Client: My target is an abasic site processing protein from Gammaproteobacteria, possibly just one domain of it. The site is mostly loops, with some strands and a short helical stretch. My design is a 64-residue minibinder.

Target: MTGRIAQFNAPVAEVPQSWQPNWNLSPGNRVLILRKLDNRLDCADVLWNLTPGWLRDLSRAPFSAQAEFLHDKPMFREPLVQRRCLLPVDGFYIWQQQGQRKQPWYLRQEQGGLALAGLWERYALDDGEYWDSCVLITAPAKGLPARLGERMPVTLNRAEQAIWLAAATAPSALQPLLLNADSQVRLMYPVNPAVSSPATQGPQCCNPTGHAVRLDDPIP

Starting binder: DFDEFLEELKKLSFERFKKIMKEEFGIDVPETWEELGGDEDSEELMYYFFTNILKQREKLRKRR

In silico complex, binder last:
């Protein structure tokens, strides 16, 4: 499963003023999400570590949640029903096992970005502001991601995004939506292993170091 | 200062880092990134992630 994304194009016209492009964003940092608040699309800069108000030990704040077990985990039950979001990304990374080493790959759409399924949480602060946070949802890998590893972030197409964000969607439909979603990744390529360091930053993180693999390419 | 302290923590051996995190902050750092759901073998990522947790605790404490 992924713990690394690239979010460098503004996903909507109005993003938080503090937002900065990031080509190598890791958990424990802030990320832009899209969510429905009062039936309106909201773009927020939130912590990529789900932090409910009752959580005493922040080291237990997850950055990913498995779609198969969302109903089974107390931390995810209420967010699944009430606080769904999208993580709009330009792409994400998967580390492929190659013998004794892991090779990072960058995975993306042909044009535009990907919408990753997520859950969010809100904690009200004493100063009248909020401590908002999110978690990324993963599922068994399909398509191009499946050539690299066992799991992937859930990528939603446009119709699925609308269903996922809609308050009226029946709770029983949510897990099947996530598990039945096909991969929206259309191409992937290896990148410099330097991206393994969270300190590596800049557009070069996404530069290919080998041949791109496309969804329609023959399997070698 | 606190940011400088966090930078010094990232220079320690991983075993020493885990010990300080447990003893000074009550944080159990797992042995691997995979235990947190990740897909890479990076001790550096562990340092960054958990020092970010300390940074978040400090910010939240100040705003409560």
């Amino acid at each position: 499963m992924t713990g690394r994304i690239a979010q460098f194009n503004a996903p909507v016209a109005e993003v938080p003023q503090s937002w900065q492009p990031n080509w190598n964003l890791s958990p424990g940092n802030r990320v832009l999400i899209l969510r429905k608040l009062d039936n309106r699309l909201d773009c927020a800069d939130v912590l990529w570590n789900l932090t409910p108000g009752w959580l005493r030990d922040l080291s237990r704040a997850p950055f990913s949640a498995q779609a198969e077990f969302l109903h089974d985990k107390p931390m995810f039950r209420e967010p699944l029903v009430q606080r769904r979001c999208l993580l709009p990304v330009d792409g994400f990374y998967i580390w492929q096992q190659q013998g004794q080493r892991k090779q990072p790959w960058y995975l993306r759409q042909e044009q535009g970005g990907l919408a990753l399924a997520g859950l969010w949480e809100r904690y009200a602060l004493d100063d009248g502001e909020y401590w908002d946070s999110c978690v990324l949802i993963t599922a068994p890998a399909k398509g191009l991601p499946a050539r690299l590893g066992e799991r992937m972030p859930v990528t939603l197409n446009r119709a699925e995004q609308a269903i996922w964000l809609a308050a009226a969607t029946a709770p029983s439909a949510l897990q099947p939506l996530l598990l039945n979603a096909d991969s929206q990744v259309r191409l992937m390529y290896p990148v410099n292993p330097a991206v393994s360091s969270p300190a590596t930053q800049g557009p070069q993180c996404c530069n290919p170091t080998g041949h791109a693999v496309r969804l329609d390419d023959p399997i070698p | 200062d606190f940011d400088e302290f966090l930078e010094e923590l990232k220079k320690l051996s991983f075993e020493r880092f885990k010990k300080i995190m447990k003893e000074e902050f009550g944080i159990d750092v797992p042995e691997t990134w995979e235990e947190l759901g990740g897909d890479e073998d990076s001790e550096e990522l562990m340092y960054y992630f958990f020092t970010n947790i300390l940074k978040q605790r400090e910010k939240l404490r100040k705003r409560r």

Consultant: Every structure and binding effect here is a computed prediction, and none is measured.

Client: Binder Y48, in helix 4, rests against target P198. Give me a call on Y48->I: keep, cut, or indifferent?

Consultant: Cut; predicted binding worsens. The variant has no reliable placement on the target. Aromatic rings stack well against proline, and isoleucine probably cannot replace that flat face.

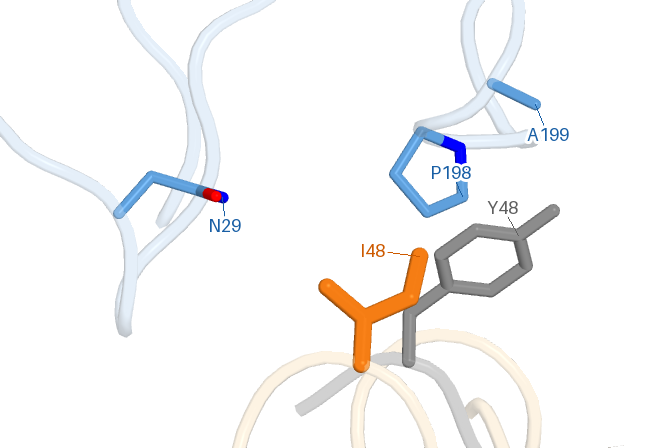
Y48->I near target N29, P198 and A199, with the old side chain gray, the new one orange and target residues blue. In every panel, a dashed line is a polar contact in that particular model; some don't hold up in repeat predictions, and the text doesn't count them.

Client: Binder F49, next along the helix, touches target P27, G28, N49 and F63. Does F49->D make the binder weaker?

Consultant: Yes, it is predicted to be far weaker, and no convincing complex forms. Aspartate likely puts a poorly hydrated charge where a large ring covers a mostly nonpolar patch.

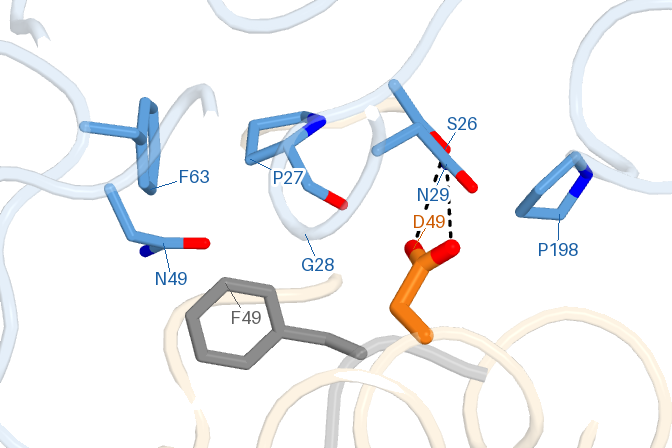
F49->D among target P27, G28, N49 and F63.

Client: R63, in the binder's tail, lies against target L125 and forms a salt bridge with D127. Should I prioritize R63->K?

Consultant: No particular reason to; predicted binding is about the same. Lysine keeps target L125 and pairs with E129 instead, while binder R64 loses its hydrogen bond to target Y123. Either positive side chain seems to suit this acidic loop. The working design keeps R63.

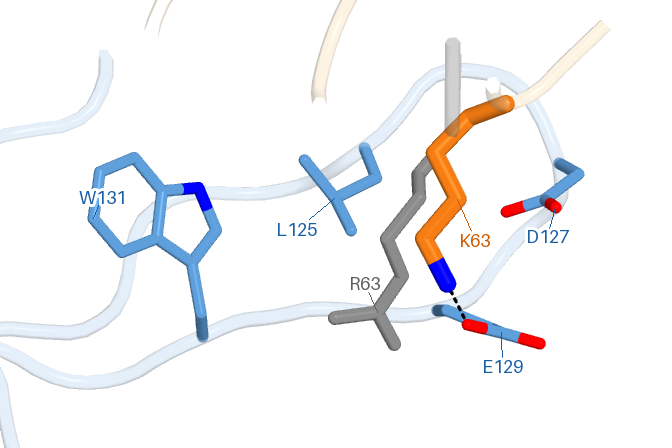
R63->K beside target L125, D127 and E129.

Client: Binder Q56, in helix 4, hydrogen-bonds to the target's G28 backbone and contacts L47 and W131. What does Q56->W do to affinity?

Consultant: It sharply lowers predicted affinity and leaves the binding mode uncertain. Tryptophan is probably too bulky here, and unable to reproduce glutamine's hydrogen bond.

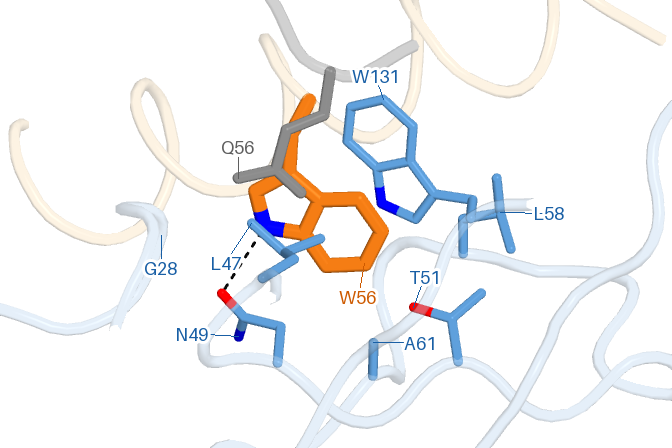
Q56->W with target G28, L47 and W131.

Client: Binder R57, also in helix 4, leans on target L58. For my report, what is the expected effect of R57->A?

Consultant: It is expected to diminish binding. Alanine only grazes target W131, and binder I27 loses contact with target S59. A methyl group appears too short to cover L58 as arginine's long stem does.

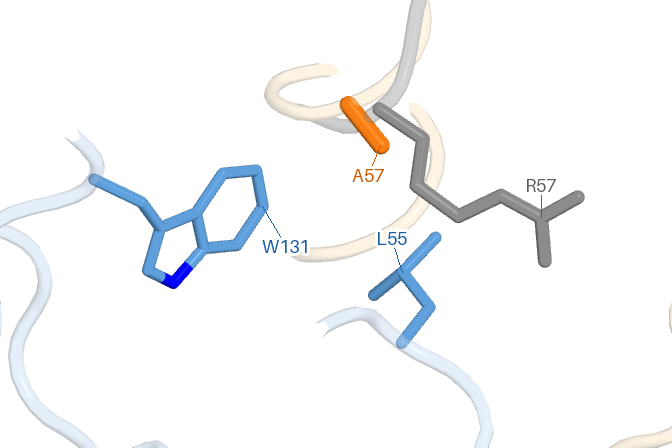
R57->A near target L55 and W131, with the old binder laid onto the new pose.

Client: Binder D39, in the loop before helix 4, touches target M1 and W95. It hydrogen-bonds to the W95 backbone, and its own backbone bonds to target K102. Is D39->V one to keep or cut?

Consultant: Cut; modelled binding worsens greatly, with no dependable bound arrangement. Valine's side chain cannot hydrogen-bond, and its branching may also distort the loop.

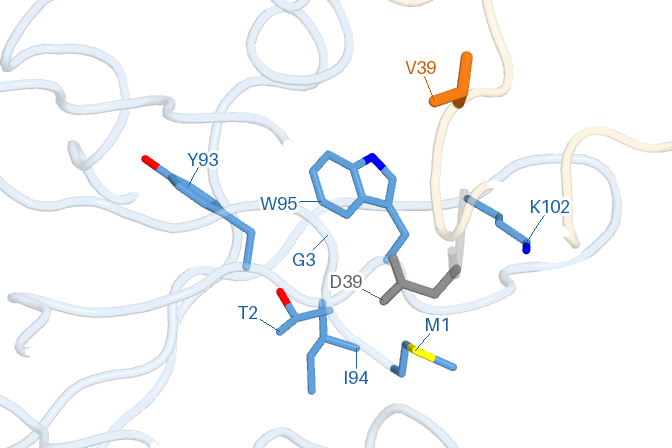
D39->V near target M1, W95 and K102, with the variant laid onto the earlier pose.

Client: Binder L60, late in helix 4, sits against target Y123 and W131. Does L60->A weaken binding?

Consultant: Yes, in the prediction. Alanine retains target W131 but not Y123. The binder's tail also loses the R63 salt bridge to target D127 and the R64 hydrogen bond to Y123, so leucine's bulk may help seat this whole end.

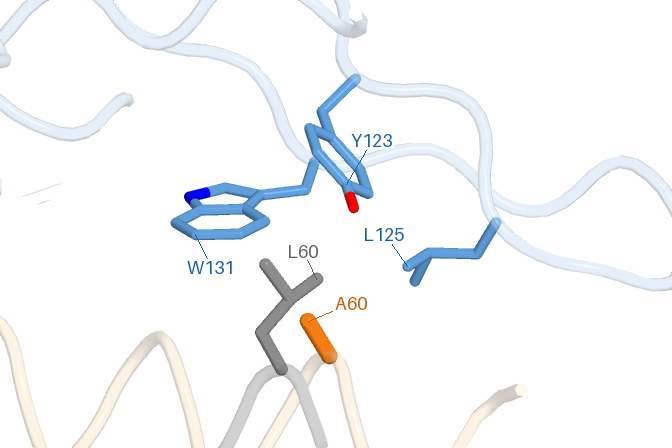
L60->A beside target Y123, L125 and W131.

Client: Back to binder F49 and its patch of target P27, G28, N49 and F63. Should I prioritize F49->Y?

Consultant: Yes; predicted binding rises, and this becomes the working design. The ring still covers target P27, G28 and F63, and tyrosine adds a hydrogen bond to the A61 backbone. The gain plausibly comes from adding a polar anchor while keeping the aromatic packing.

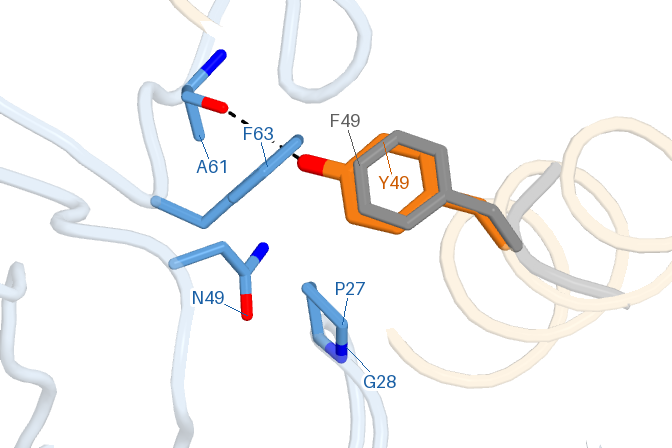
F49->Y among target P27, G28, A61 and F63.

Client: Its helix neighbor, binder F50, contacts target S59. What does F50->L do to affinity?

Consultant: Computed affinity drops steeply, and the binder finds no clear position. That modest contact hardly explains the loss, though the ring may also support the binder's own fold.

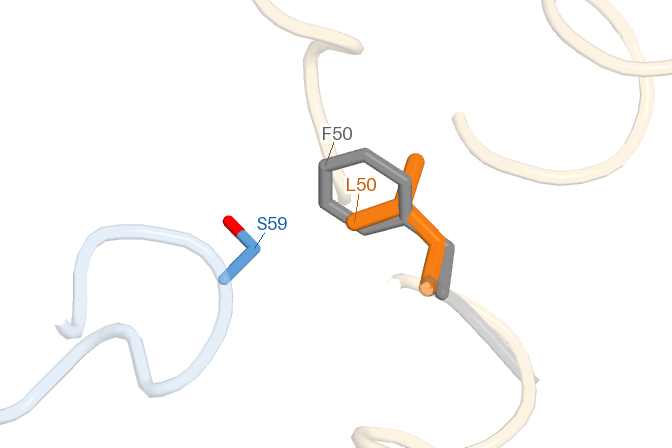
F50->L next to target S59.

Client: Binder Y49 now has both its ring contacts and the bond to target A61. In short, what should I expect from Y49->L?

Consultant: It is expected to diminish binding greatly, with no trustworthy complex. Leucine has neither ring nor hydroxyl. Alongside the aspartate result, this suggests the patch needs an aromatic shape, and hydrophobicity alone is insufficient.

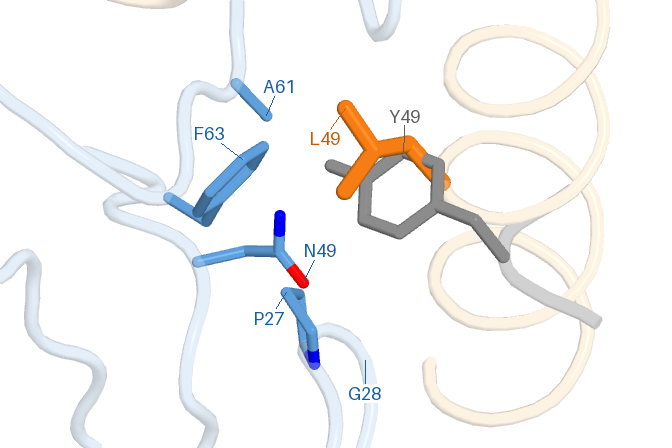
Y49->L among target P27, G28, A61 and F63.

Client: In the working design, the binder's terminal R64 touches target Y123 and lies near the similarly charged target R56. Your call on R64->Y?

Consultant: Indifferent; predicted binding is flat, so R64 stays. Tyrosine merely brushes target D126. Relief from charge repulsion may offset the lost packing, or this end residue may simply matter little.

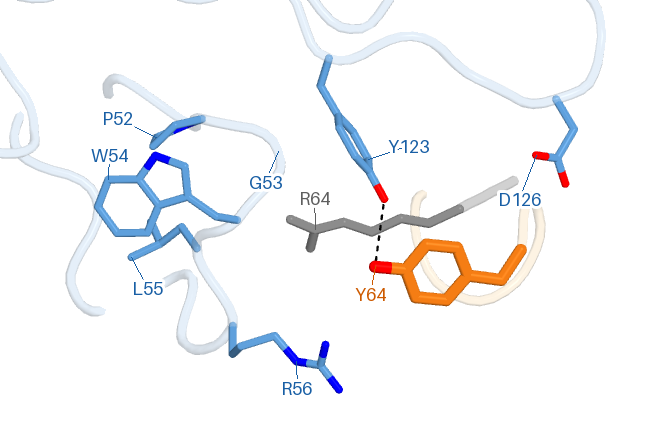
R64->Y near target R56, Y123 and D126.

Client: Binder N52, in helix 4, lies over target G28 and hydrogen-bonds to N29. Does N52->I make a weaker binder?

Consultant: Yes, much weaker as modelled, and its placement is unresolved. Isoleucine gives up the hydrogen-bonding amide, and its branched shape probably fits poorly so near the target backbone.

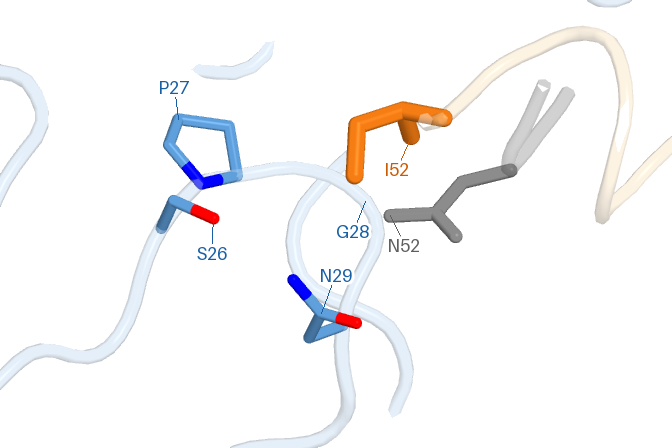
N52->I beside target G28 and N29.

Client: Binder loop residue E40 currently rests on target W95. Does E40->L deserve priority?

Consultant: No, deprioritize it; predicted binding falls a long way. The binder shifts, and leucine scarcely reaches target R4. Binder Y49 loses target A61 and F63, and binder I27 loses target S59. An acidic residue may help hold this loop in register near R4, with which E40 pairs in the starting design.

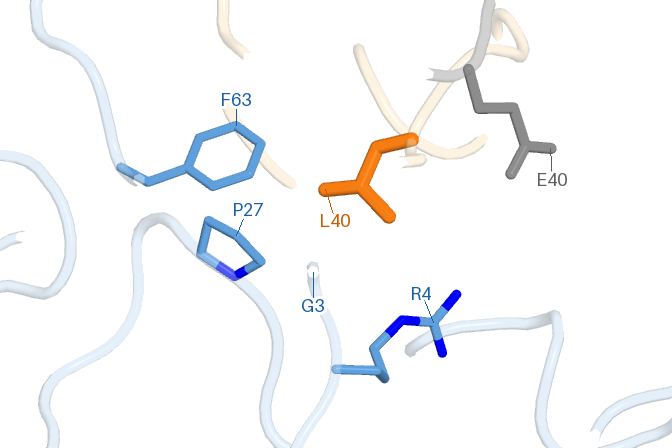
E40->L with target G3, R4, P27 and F63, the old binder laid onto the new pose.

Client: Returning to binder R57, against target L58, how does R57->P affect affinity?

Consultant: It lowers predicted affinity severely, leaving no credible docking. Proline lacks a backbone amide hydrogen and likely disrupts helix 4, besides removing arginine's reach.

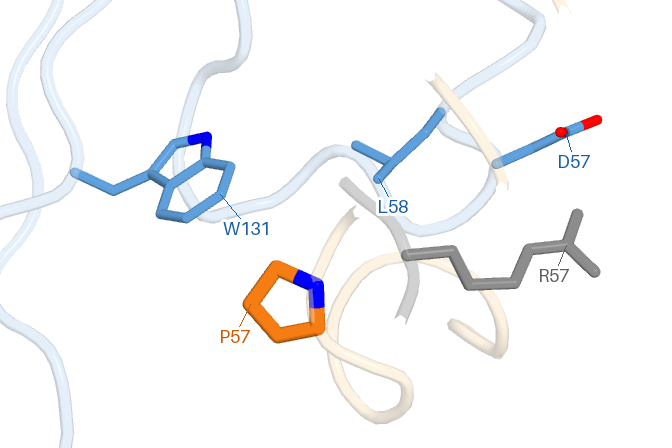
R57->P near target D57, L58 and W131, with the variant laid onto the earlier pose.

Client: And what is the expected effect of R57->I at that same contact?

Consultant: It is expected to diminish binding greatly. Isoleucine still touches target L58, and binder L36 gains contact with target R60 and a backbone hydrogen bond with F63, while binder R64 leaves target Y123. These changes do not explain so large a loss. With alanine and proline also unfavorable, arginine's length and its charge near target D57 may both matter.

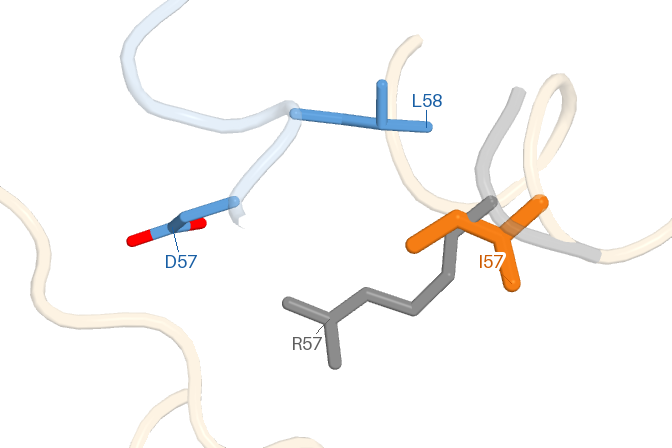
R57->I beside target D57 and L58.

Client: Binder L45, early in helix 4, touches target P198. Keep, cut, or indifferent on L45->D?

Consultant: Keep; predicted binding improves, and D45 joins Y49 in the working design. Aspartate forms a salt bridge with target R4, which probably outweighs leucine's packing. The interface also adjusts elsewhere: binder L36 gains target R60 and P62 plus a backbone hydrogen bond with F63. Meanwhile binder I27 leaves target S59, binder E40 leaves target W95, and binder N52 loses its bond to target N29.

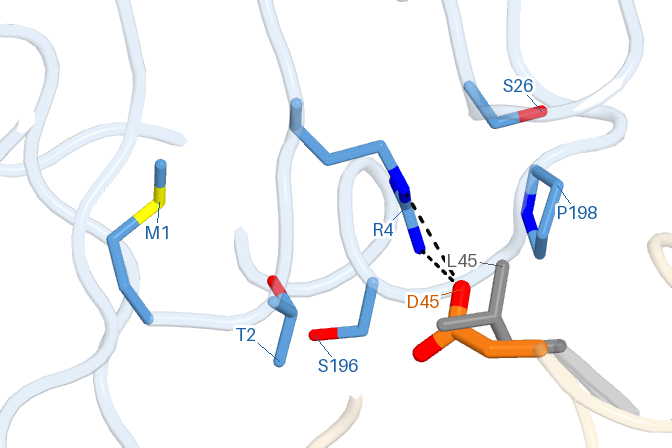
L45->D near target R4 and P198.

Client: Binder T32, in helix 3, has no consistent target contact. Does T32->I weaken the binder?

Consultant: No, it is predicted to strengthen it, so the working design takes I32. Isoleucine settles against target S59 and R60, plausibly extending the interface with added nonpolar surface. Binder I27 regains S59, and target T2 gains packing from binder W33 and a hydrogen bond from binder D39. In exchange, D39 leaves target M1, and binder L36 loses backbone bonds to target F63 and S64.

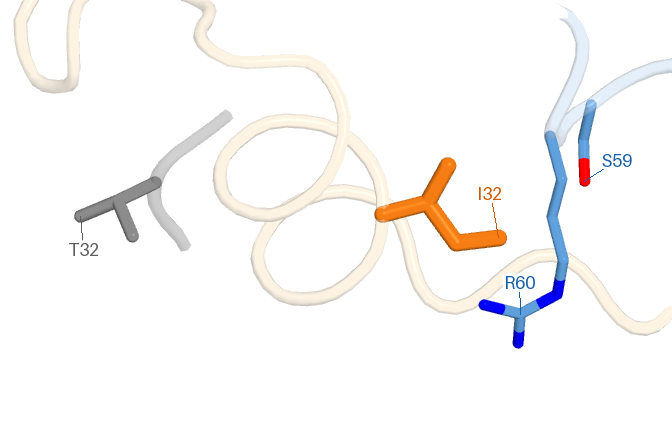
T32->I beside target S59 and R60, with the old binder laid onto the new pose.

Client: Which design comes out best overall?

Consultant: T32->I + L45->D + F49->Y, which is predicted to bind far better than the start.

Its sequence is: DFDEFLEELKKLSFERFKKIMKEEFGIDVPEIWEELGGDEDSEEDMYYYFTNILKQREKLRKRR

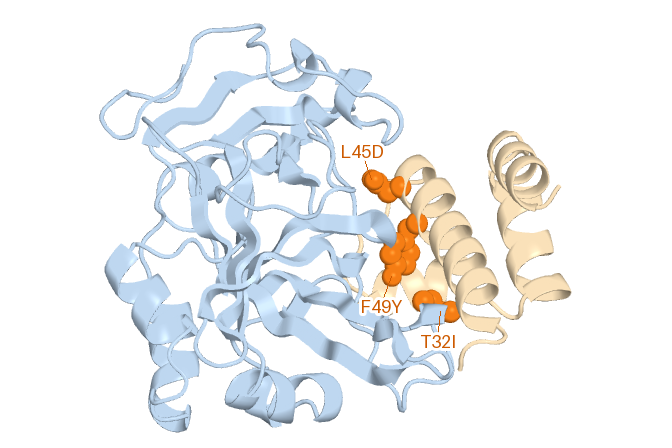
The whole final complex, with the target pale blue, the binder pale orange and the side chains of T32->I + L45->D + F49->Y as orange spheres.

Client: So what does this target want from a binder?

Consultant: The predictions favor an interface carried by helix 4, with each side chain matched to its surroundings. They favor aromatic rings at binder positions 48, 49 and 50, especially tyrosine at 49, which covers target P27, G28 and F63 while bonding to the A61 backbone. The amides of binder N52 and Q56 suit the polar groups around target G28 and N29. Further along, binder R57 meets target L58 and, in the final design, pairs with target D57, while binder L60 supplies bulk against target W131.

They also favor an acid at binder 45 facing target R4, a nonpolar side chain at 32 against target S59 and R60, and keeping the binder's loop acids D39 and E40. E40 and F50 show no steady target contact in the final complex, so any role there may be indirect. Tail positions 63 and 64 look more tolerant, on one mutation each.

The predictions argue against replacing the rings with aliphatic or charged groups, making the hydrogen-bonding positions hydrophobic, shortening L60, or giving up R57.